Mutating a nanobody against a DUF6455 protein from Seohaeicola

The target was a DUF6455 domain-containing protein from Seohaeicola, and the sequence used may represent one domain of it. The site centred on a short helix with exposed leucines, flanked by loops bearing polar and acidic residues.

Target sequence: MGLFRKIAESNDLVTGMTSRLGIDMAERMMRNPERETSLVRSMAMACMGCNGHLSCALLQADSDHLDAAPDFCRNRETLAALQAA

The binder was a nanobody of 125 residues, which began as: DVQLVESGGGLVQPGGSLRLSCAASGRGVSRAFFGWFRQAPGKAREFVVAIASSGRTVDAVSLEGRFTISRDNAKNTVYLQINSLRPEDTAVYYCASAPPISSRTGNIEQLFDYWGQGTLVTVSS

Backbone model:
Amino acid sequence: MGLFRKIAESNDLVTGMTSRLGIDMAERMMRNPERETSLVRSMAMACMGCNGHLSCALLQADSDHLDAAPDFCRNRETLAALQAA
Amino acid sequence: DVQLVESGGGLVQPGGSLRLSCAASGRGVSRAFFGWFRQAPGKAREFVVAIASSGRTVDAVSLEGRFTISRDNAKNTVYLQINSLRPEDTAVYYCASAPPISSRTGNIEQLFDYWGQGTLVTVSS
Repeated sequence: MGLFRKIAESNDLVTGMTSRLGIDMAERMMRNPERETSLVRSMAMACMGCNGHLSCALLQADSDHLDAAPDFCRNRETLAALQAA
Repeated sequence: DVQLVESGGGLVQPGGSLRLSCAASGRGVSRAFFGWFRQAPGKAREFVVAIASSGRTVDAVSLEGRFTISRDNAKNTVYLQINSLRPEDTAVYYCASAPPISSRTGNIEQLFDYWGQGTLVTVSS
């Protein structure tokens, strides 16, 4: 039970964060689906190990736009690289 | 400069329901997130549920949806509806608020800058 919910939460949080950061994952997926699918899976796995799920969820509930991932985010460097691309 | 005053605590029977209120006043309350936390005797304070100014909510999964937060922006009041009460829900319940732009920690309690004095809920065993 906990594992499936944690996976689903992690996928939702990654999706919500990329949207708020202005990263067009749908467009990226169309250009290189194999690479982008692997990248999303990697980000979700990092998120599963994160203790900040509730804080992240609250931040996303408060805003539809963010300039940067929060400092505690384990994907902060990856997300910053995607924003710069 | 936010002040929070909880009310509505008391003694209830198992299986019952209770609605707590939190009157908020001060600068920026219309844009603040509000949350409810609780602290049972001998235990650490734990997150229950929070609501953003948009009305979006986040709840602790372990509480099985028995706790519902709502806000009335016209009254600057936040509510906690507690259903199917159990003896382990006995705790002091705290209302808390956080500003909308600060998210510097993964510890959800640390996001909240202002706290009420708490209201006691006792569920008879």

All structures and binding effects described here were predicted by computation, and none was measured. Residues are numbered sequentially along each chain, not by an antibody scheme.

In the starting model, the binder's three complementarity-determining loops (CDRs) converged on target Leu58, using Phe33 from CDR1, Ala50 and Val58 from CDR2, and Phe112 from CDR3. CDR2 also covered target Ala61, Asp62 and Asp64, while CDR3 lay against target Leu54 and Ser55. From the binder's framework, Phe47 met target Leu54 and Val61 met target Arg5. Each step made one mutation in the best design so far, called the incumbent, and was judged against it.

The first step was p.Gly28Asn in CDR1, where the glycine had no stable contact with the target. For this mutation, predicted binding was higher, and the variant became the incumbent. Asn28 made no stable contact either, but the backbones of binder Ser53 and Ser54 gained hydrogen bonds to target Asp62, and Ser54 also settled against that residue. Replacing a flexible glycine may have helped indirectly, by changing how the neighbouring loops sat.

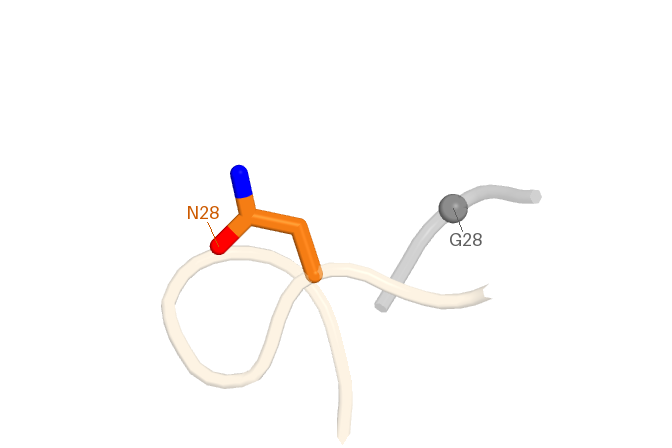
Close-up of p.Gly28Asn, with the old binder laid onto the new pose, the old side chain gray and the new one orange; target residues, blue in other close-ups, are too distant to be drawn. Here and below, any dashes link polar atoms that lie close in one sampled model; the text follows the consensus of the predictions, so the two can differ.

Consider next p.Ala52Met in CDR2, where the alanine rested against target Ala61 and Asp62. It hurt predicted binding and was discarded. Methionine kept both contacts and reached target Leu58, as did binder Ile108. However, binder Phe33 lost Leu58, and binder Ser53 lost its hydrogen bonds to Asp62. The longer side chain probably crowded its neighbours out of place.

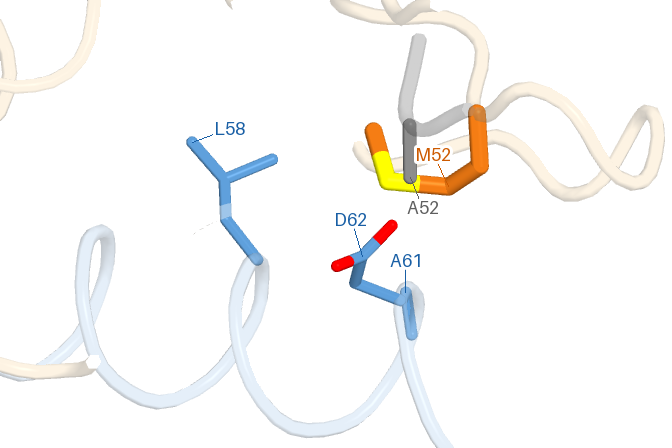
Close-up of p.Ala52Met with target Leu58, Ala61 and Asp62.

The mutation p.Val58Gln replaced a CDR2 valine that lay on target Ala57 and Leu58. Applied to the incumbent, it strongly disfavored predicted binding. No reliable pose emerged, so the new contacts could not be read. A longer, polar side chain plausibly suited this nonpolar patch poorly, since burying an amide without hydrogen-bond partners is costly.

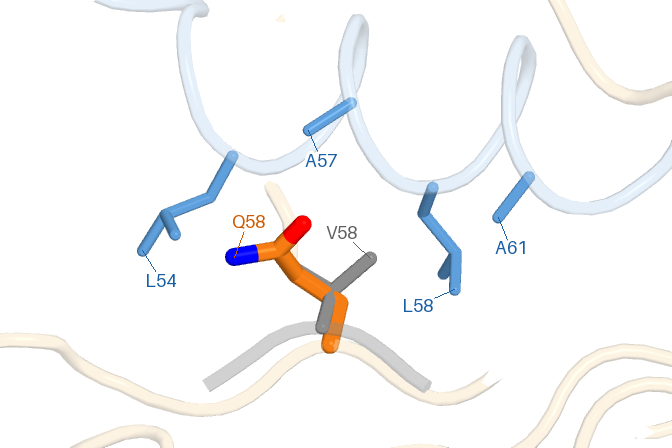
Close-up of p.Val58Gln with target Leu54, Ala57, Leu58 and Ala61.

In CDR3, p.Arg104Lys changed an arginine that had no persistent target contact. For this mutation, modelled binding was steady, and the incumbent stayed. Lysine only grazed target Asp71 and Phe72. Exchanging one long, positive side chain for another at the rim of the interface apparently mattered little.

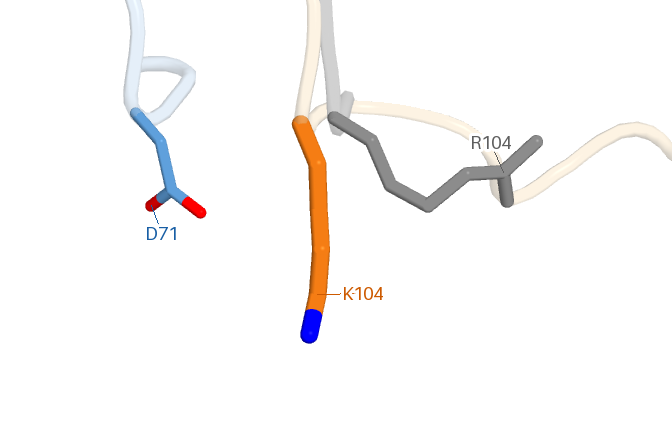
Close-up of p.Arg104Lys with target Asp71.

Take next p.Leu111Phe, also in CDR3, where the leucine leaned on target Ser55. It greatly helped predicted binding and joined Asn28 in a new incumbent. Phenylalanine kept the Ser55 contact and extended across target Leu58 and Leu59, although binder Ile108 lost its backbone hydrogen bond to Ser55. The broad ring probably buried enough of the helix's hydrophobic face to outweigh that loss.

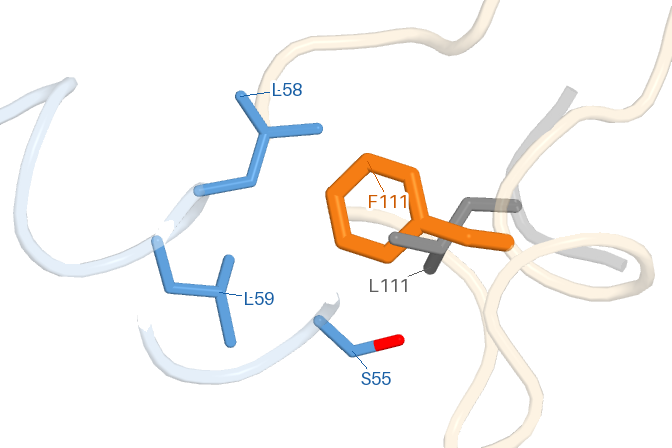
Close-up of p.Leu111Phe with target Ser55, Leu58 and Leu59.

The mutation p.Asn107Phe altered a CDR3 asparagine that just brushed target Ser55. Applied to the incumbent, it strongly disfavored computed binding. The ring packed against target Asn51, Gly52 and Phe72, and binder Ile108 regained its hydrogen bond to Ser55. Meanwhile, binder Ala50 lost target Leu58, binder Phe111 lost target Leu59, and binder Ser54 lost its backbone bond to target Asp62. The new contacts at the edge may have drawn the binder away from more valuable ones at the centre.

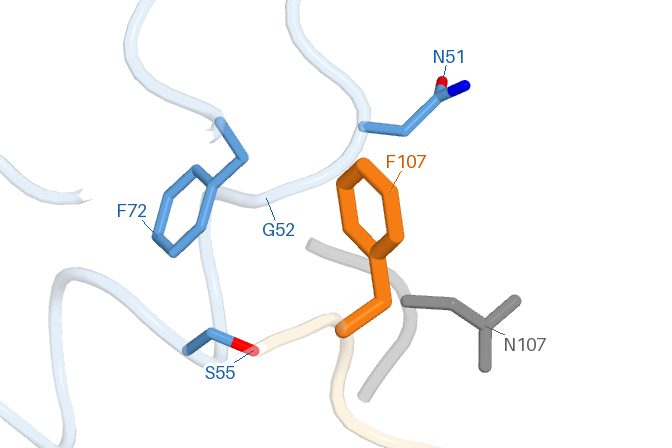
Close-up of p.Asn107Phe with target Asn51, Gly52, Ser55 and Phe72.

The next step repeated p.Arg104Lys in the design carrying Phe111, where the arginine lightly touched target Asp71 and Phe72. For this mutation, predicted binding was again steady, and arginine was retained. Lysine now lay against target Leu59, which perhaps added little because binder Phe111 already covered that residue.

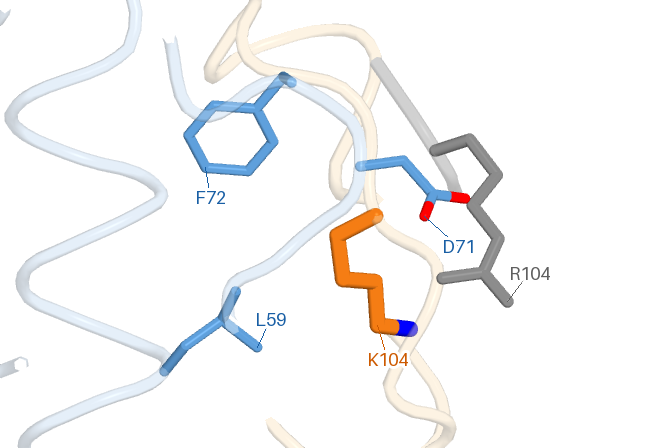
Close-up of p.Arg104Lys with target Leu59, Asp71 and Phe72.

Consider p.Ala52Met in this newer background, with the alanine still against target Ala61 and Asp62. It severely hurt predicted binding. This time the complex could not be modelled with confidence, leaving no contacts to interpret. Together, the two methionine results suggested that binder position 52 had little spare room.

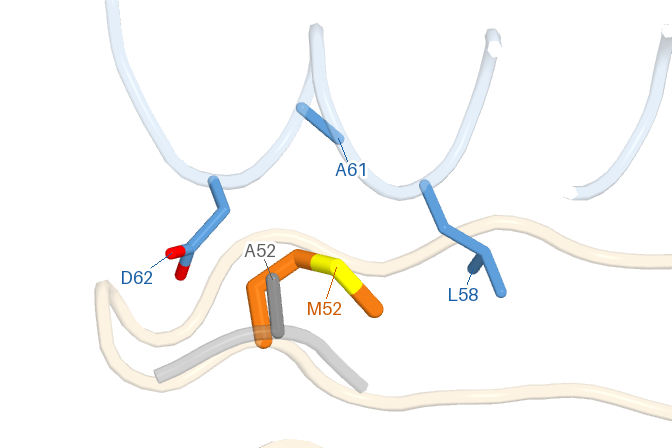
Close-up of the repeated p.Ala52Met with target Leu58, Ala61 and Asp62.

The mutation p.Gly106Asn added a side chain to a CDR3 residue whose backbone formed a hydrogen bond with target Ser55. Applied to the incumbent, it was neutral for predicted binding and was not kept. Asparagine preserved the bond and added packing against target Phe72. The useful interaction here seemed to belong to the main chain.

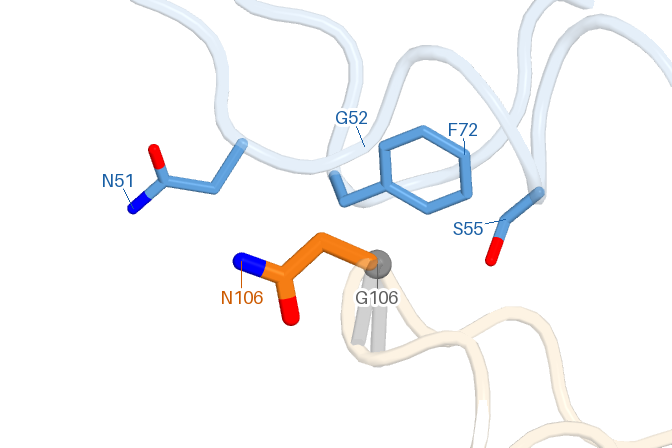
Close-up of p.Gly106Asn with target Asn51, Gly52, Ser55 and Phe72.

In CDR1, p.Phe33Val removed a ring that contacted target Leu58 and Asp62. For this mutation, computed binding was lower. Valine touched the same residues, and binder Ile108 gained packing on Leu58 and a backbone bond to target Ser55. However, binder Ser54 lost its backbone bond and packing with Asp62, and binder Phe111 lost target Leu59. The smaller side chain probably allowed the surrounding loops to shift.

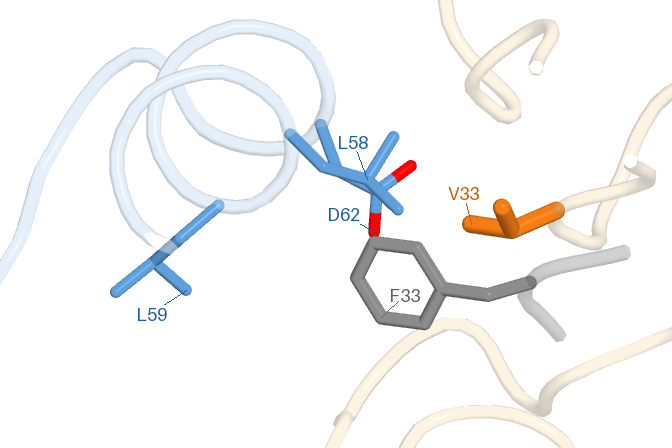
Close-up of p.Phe33Val with target Leu58, Leu59 and Asp62.

Turn now to p.Arg56Ile in CDR2. The arginine packed against target Ala61, donated a hydrogen bond to its backbone and formed a salt bridge with target Asp64, while lying near the like charge of target Arg20. The mutation hurt predicted binding. Isoleucine kept only the packing, and binder Ser54 lost its backbone bond to target Asp62. Arginine's polar interactions were apparently worth more than any relief from charge repulsion.

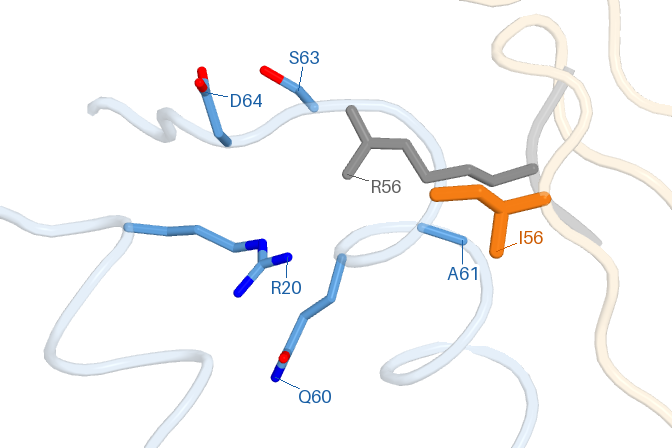
Close-up of p.Arg56Ile with target Arg20, Gln60, Ala61, Ser63 and Asp64.

The mutation p.Gly106Trp returned to the glycine whose backbone bonded to target Ser55. Applied to the incumbent, it left modelled binding about the same and was not adopted. Tryptophan maintained the bond and lay against target Asn51 and Phe72. With glycine, asparagine and tryptophan faring alike, this position appeared to have ample room but little to gain from filling it.

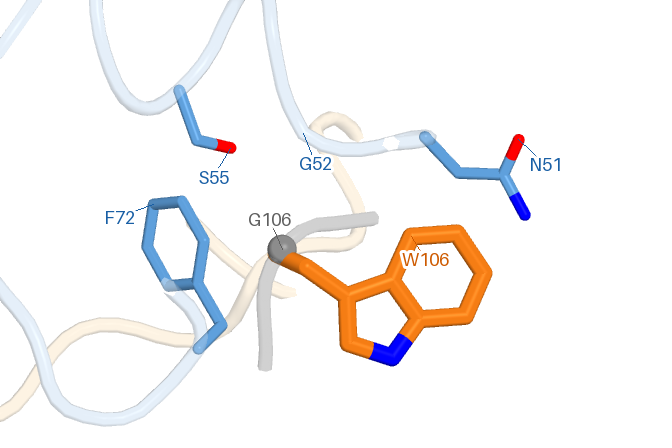
Close-up of p.Gly106Trp with target Asn51, Gly52, Ser55 and Phe72.

With p.Phe33Ile, a branched aliphatic side chain replaced the ring lying on target Leu58 and Asp62. For this mutation, predicted binding was lower. Isoleucine retained both contacts, yet binder Ser54 lost its backbone bond and packing with Asp62, as it had with valine. Hydrophobicity alone seemed insufficient, and the ring's size or flat shape may have helped seat CDR2.

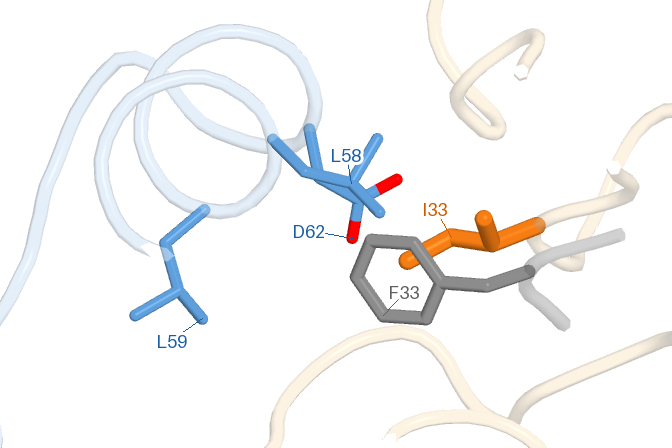
Close-up of p.Phe33Ile with target Leu58, Leu59 and Asp62.

Consider then p.Arg56Trp, which replaced the arginine linking the binder to target Ala61 and Asp64. It greatly hurt computed binding. Tryptophan still rested on Ala61 but made neither the hydrogen bond nor the salt bridge, and binder Ser54 no longer packed against target Asp62. As with isoleucine, the missing polar interactions were the likely cause, perhaps compounded here by a bulky, rigid ring.

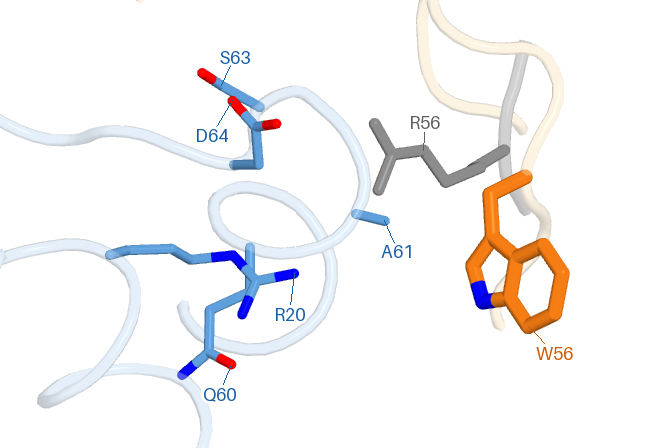
Close-up of p.Arg56Trp with target Arg20, Gln60, Ala61, Ser63 and Asp64.

The mutation p.Ser54Lys changed a CDR2 serine whose hydroxyl bonded to the backbone of target Ala61. This serine also packed against target Asp62 and bonded to it through its own backbone. Applied to the incumbent, the mutation disfavored predicted binding. Lysine kept both interactions with Asp62 but lost the bond to Ala61, suggesting that a short hydroxyl side chain suited the end of the helix, where backbone carbonyls are often free to accept hydrogen bonds.

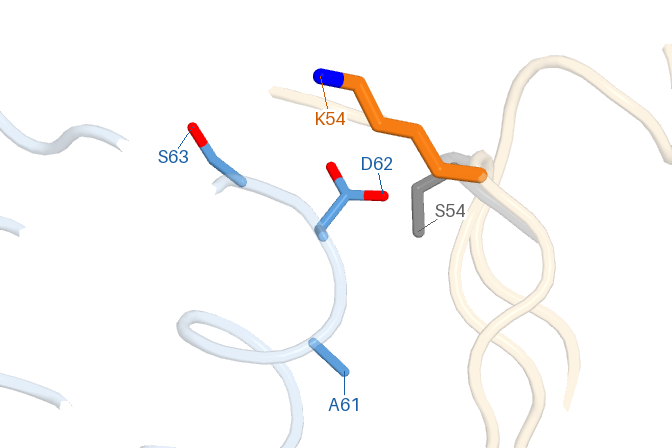
Close-up of p.Ser54Lys with target Ala61, Asp62 and Ser63.

Next, p.Ser54Thr replaced the same serine beside target Ala61 and Asp62. For this mutation, modelled binding was steady, and serine stayed. Threonine kept the hydrogen bond to Ala61 and the packing on Asp62, but lost the backbone bond to Asp62. Comparison with lysine suggested that the hydroxyl's bond was the more important one.

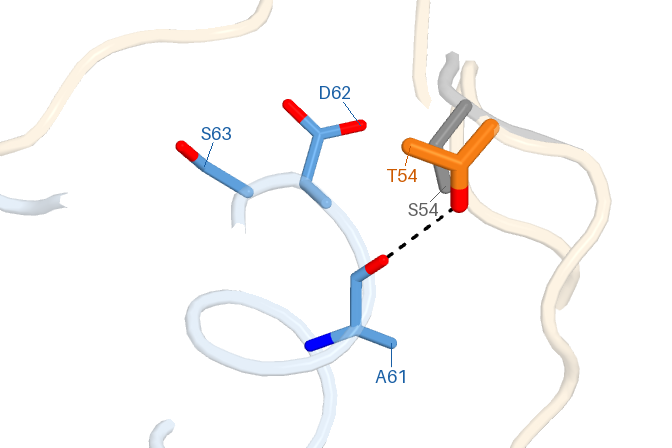
Close-up of p.Ser54Thr with target Ala61, Asp62 and Ser63.

Take now p.Arg104Trp, at the CDR3 arginine that skimmed target Asp71 and Phe72. It hurt predicted binding. Tryptophan reached target Leu59, Leu66 and Pro70, while binder Phe111 lost contact with target Ser55. Since lysine had touched Leu59 without penalty, the indole's bulk may have disturbed Phe111, although the loss of positive charge could also have contributed.

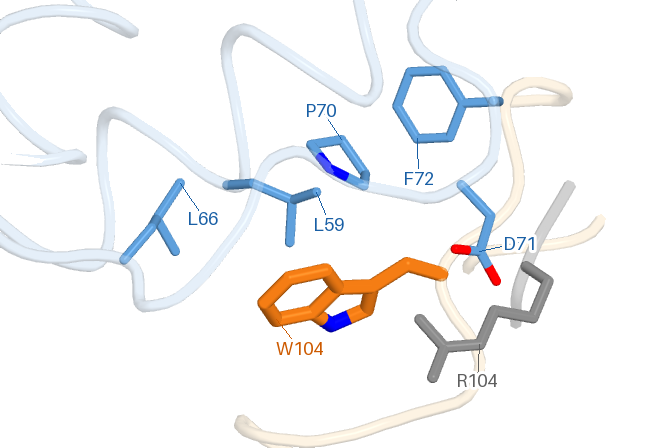
Close-up of p.Arg104Trp with target Leu59, Leu66, Pro70, Asp71 and Phe72.

The mutation p.Thr105Phe changed a CDR3 threonine in glancing contact with target Ser55 and Phe72. Applied to the incumbent, it was neutral for computed binding and was not carried forward. Phenylalanine made equally faint contact with the same residues, probably because the side chain lay mostly outside the interface.

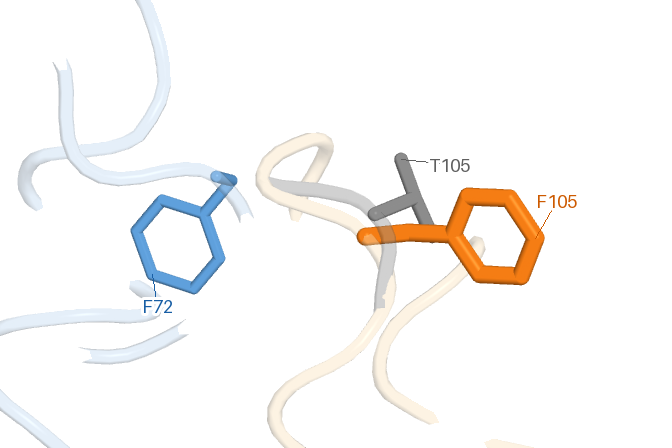
Close-up of p.Thr105Phe with target Phe72.

The best design overall was p.Gly28Asn + p.Leu111Phe. Its predicted binding was far better than that of the starting nanobody, and its interface was modelled with moderate confidence.

Final sequence: DVQLVESGGGLVQPGGSLRLSCAASGRNVSRAFFGWFRQAPGKAREFVVAIASSGRTVDAVSLEGRFTISRDNAKNTVYLQINSLRPEDTAVYYCASAPPISSRTGNIEQFFDYWGQGTLVTVSS

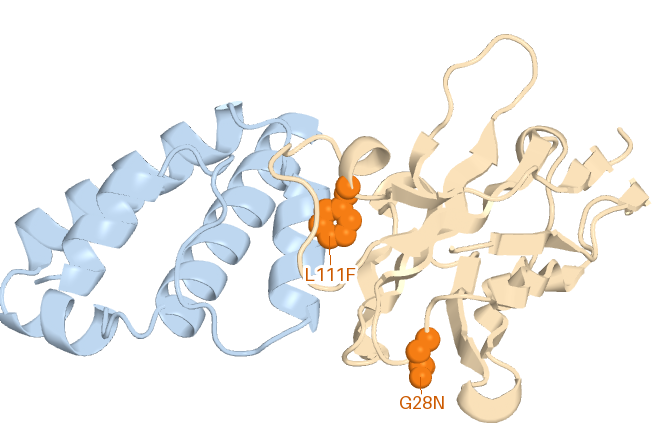
The whole final complex, with the target pale blue, the binder pale orange and the side chains of p.Gly28Asn + p.Leu111Phe as orange spheres.

Taken together, the predictions favored a binder that covered the hydrophobic face of the target helix and secured its end with polar contacts. Around target Leu58, they favored phenylalanine at binder positions 33 and 111 over the aliphatic alternatives tried, with Phe111 also reaching target Leu59. They preferred a compact, nonpolar valine at binder position 58 and a small alanine at 52. Binder Phe47, Ala50 and Ile108 completed the packing but were never varied.

At the end of the helix, the predictions favored serine or threonine at binder position 54 to bond with the backbone of target Ala61, and arginine at 56 to engage both that backbone and target Asp64. Binder Ser53, also never varied, bonded to target Asp62, while the backbone at binder position 106 held target Ser55 with every residue tried. Asparagine was preferred to glycine at binder position 28, apparently for an indirect reason.

The changes to avoid, according to the predictions, were added bulk at binder position 52, a longer polar residue at 58, and loss of the ring at 33, the hydroxyl at 54 or the arginine at 56. Large aromatic residues at the CDR3 rim were neutral at 105 and 106, harmful at 104 and very harmful at 107. Extra contacts at the edge brought no predicted gain, and tended to be costly when they disturbed the binder's hold on the central helix.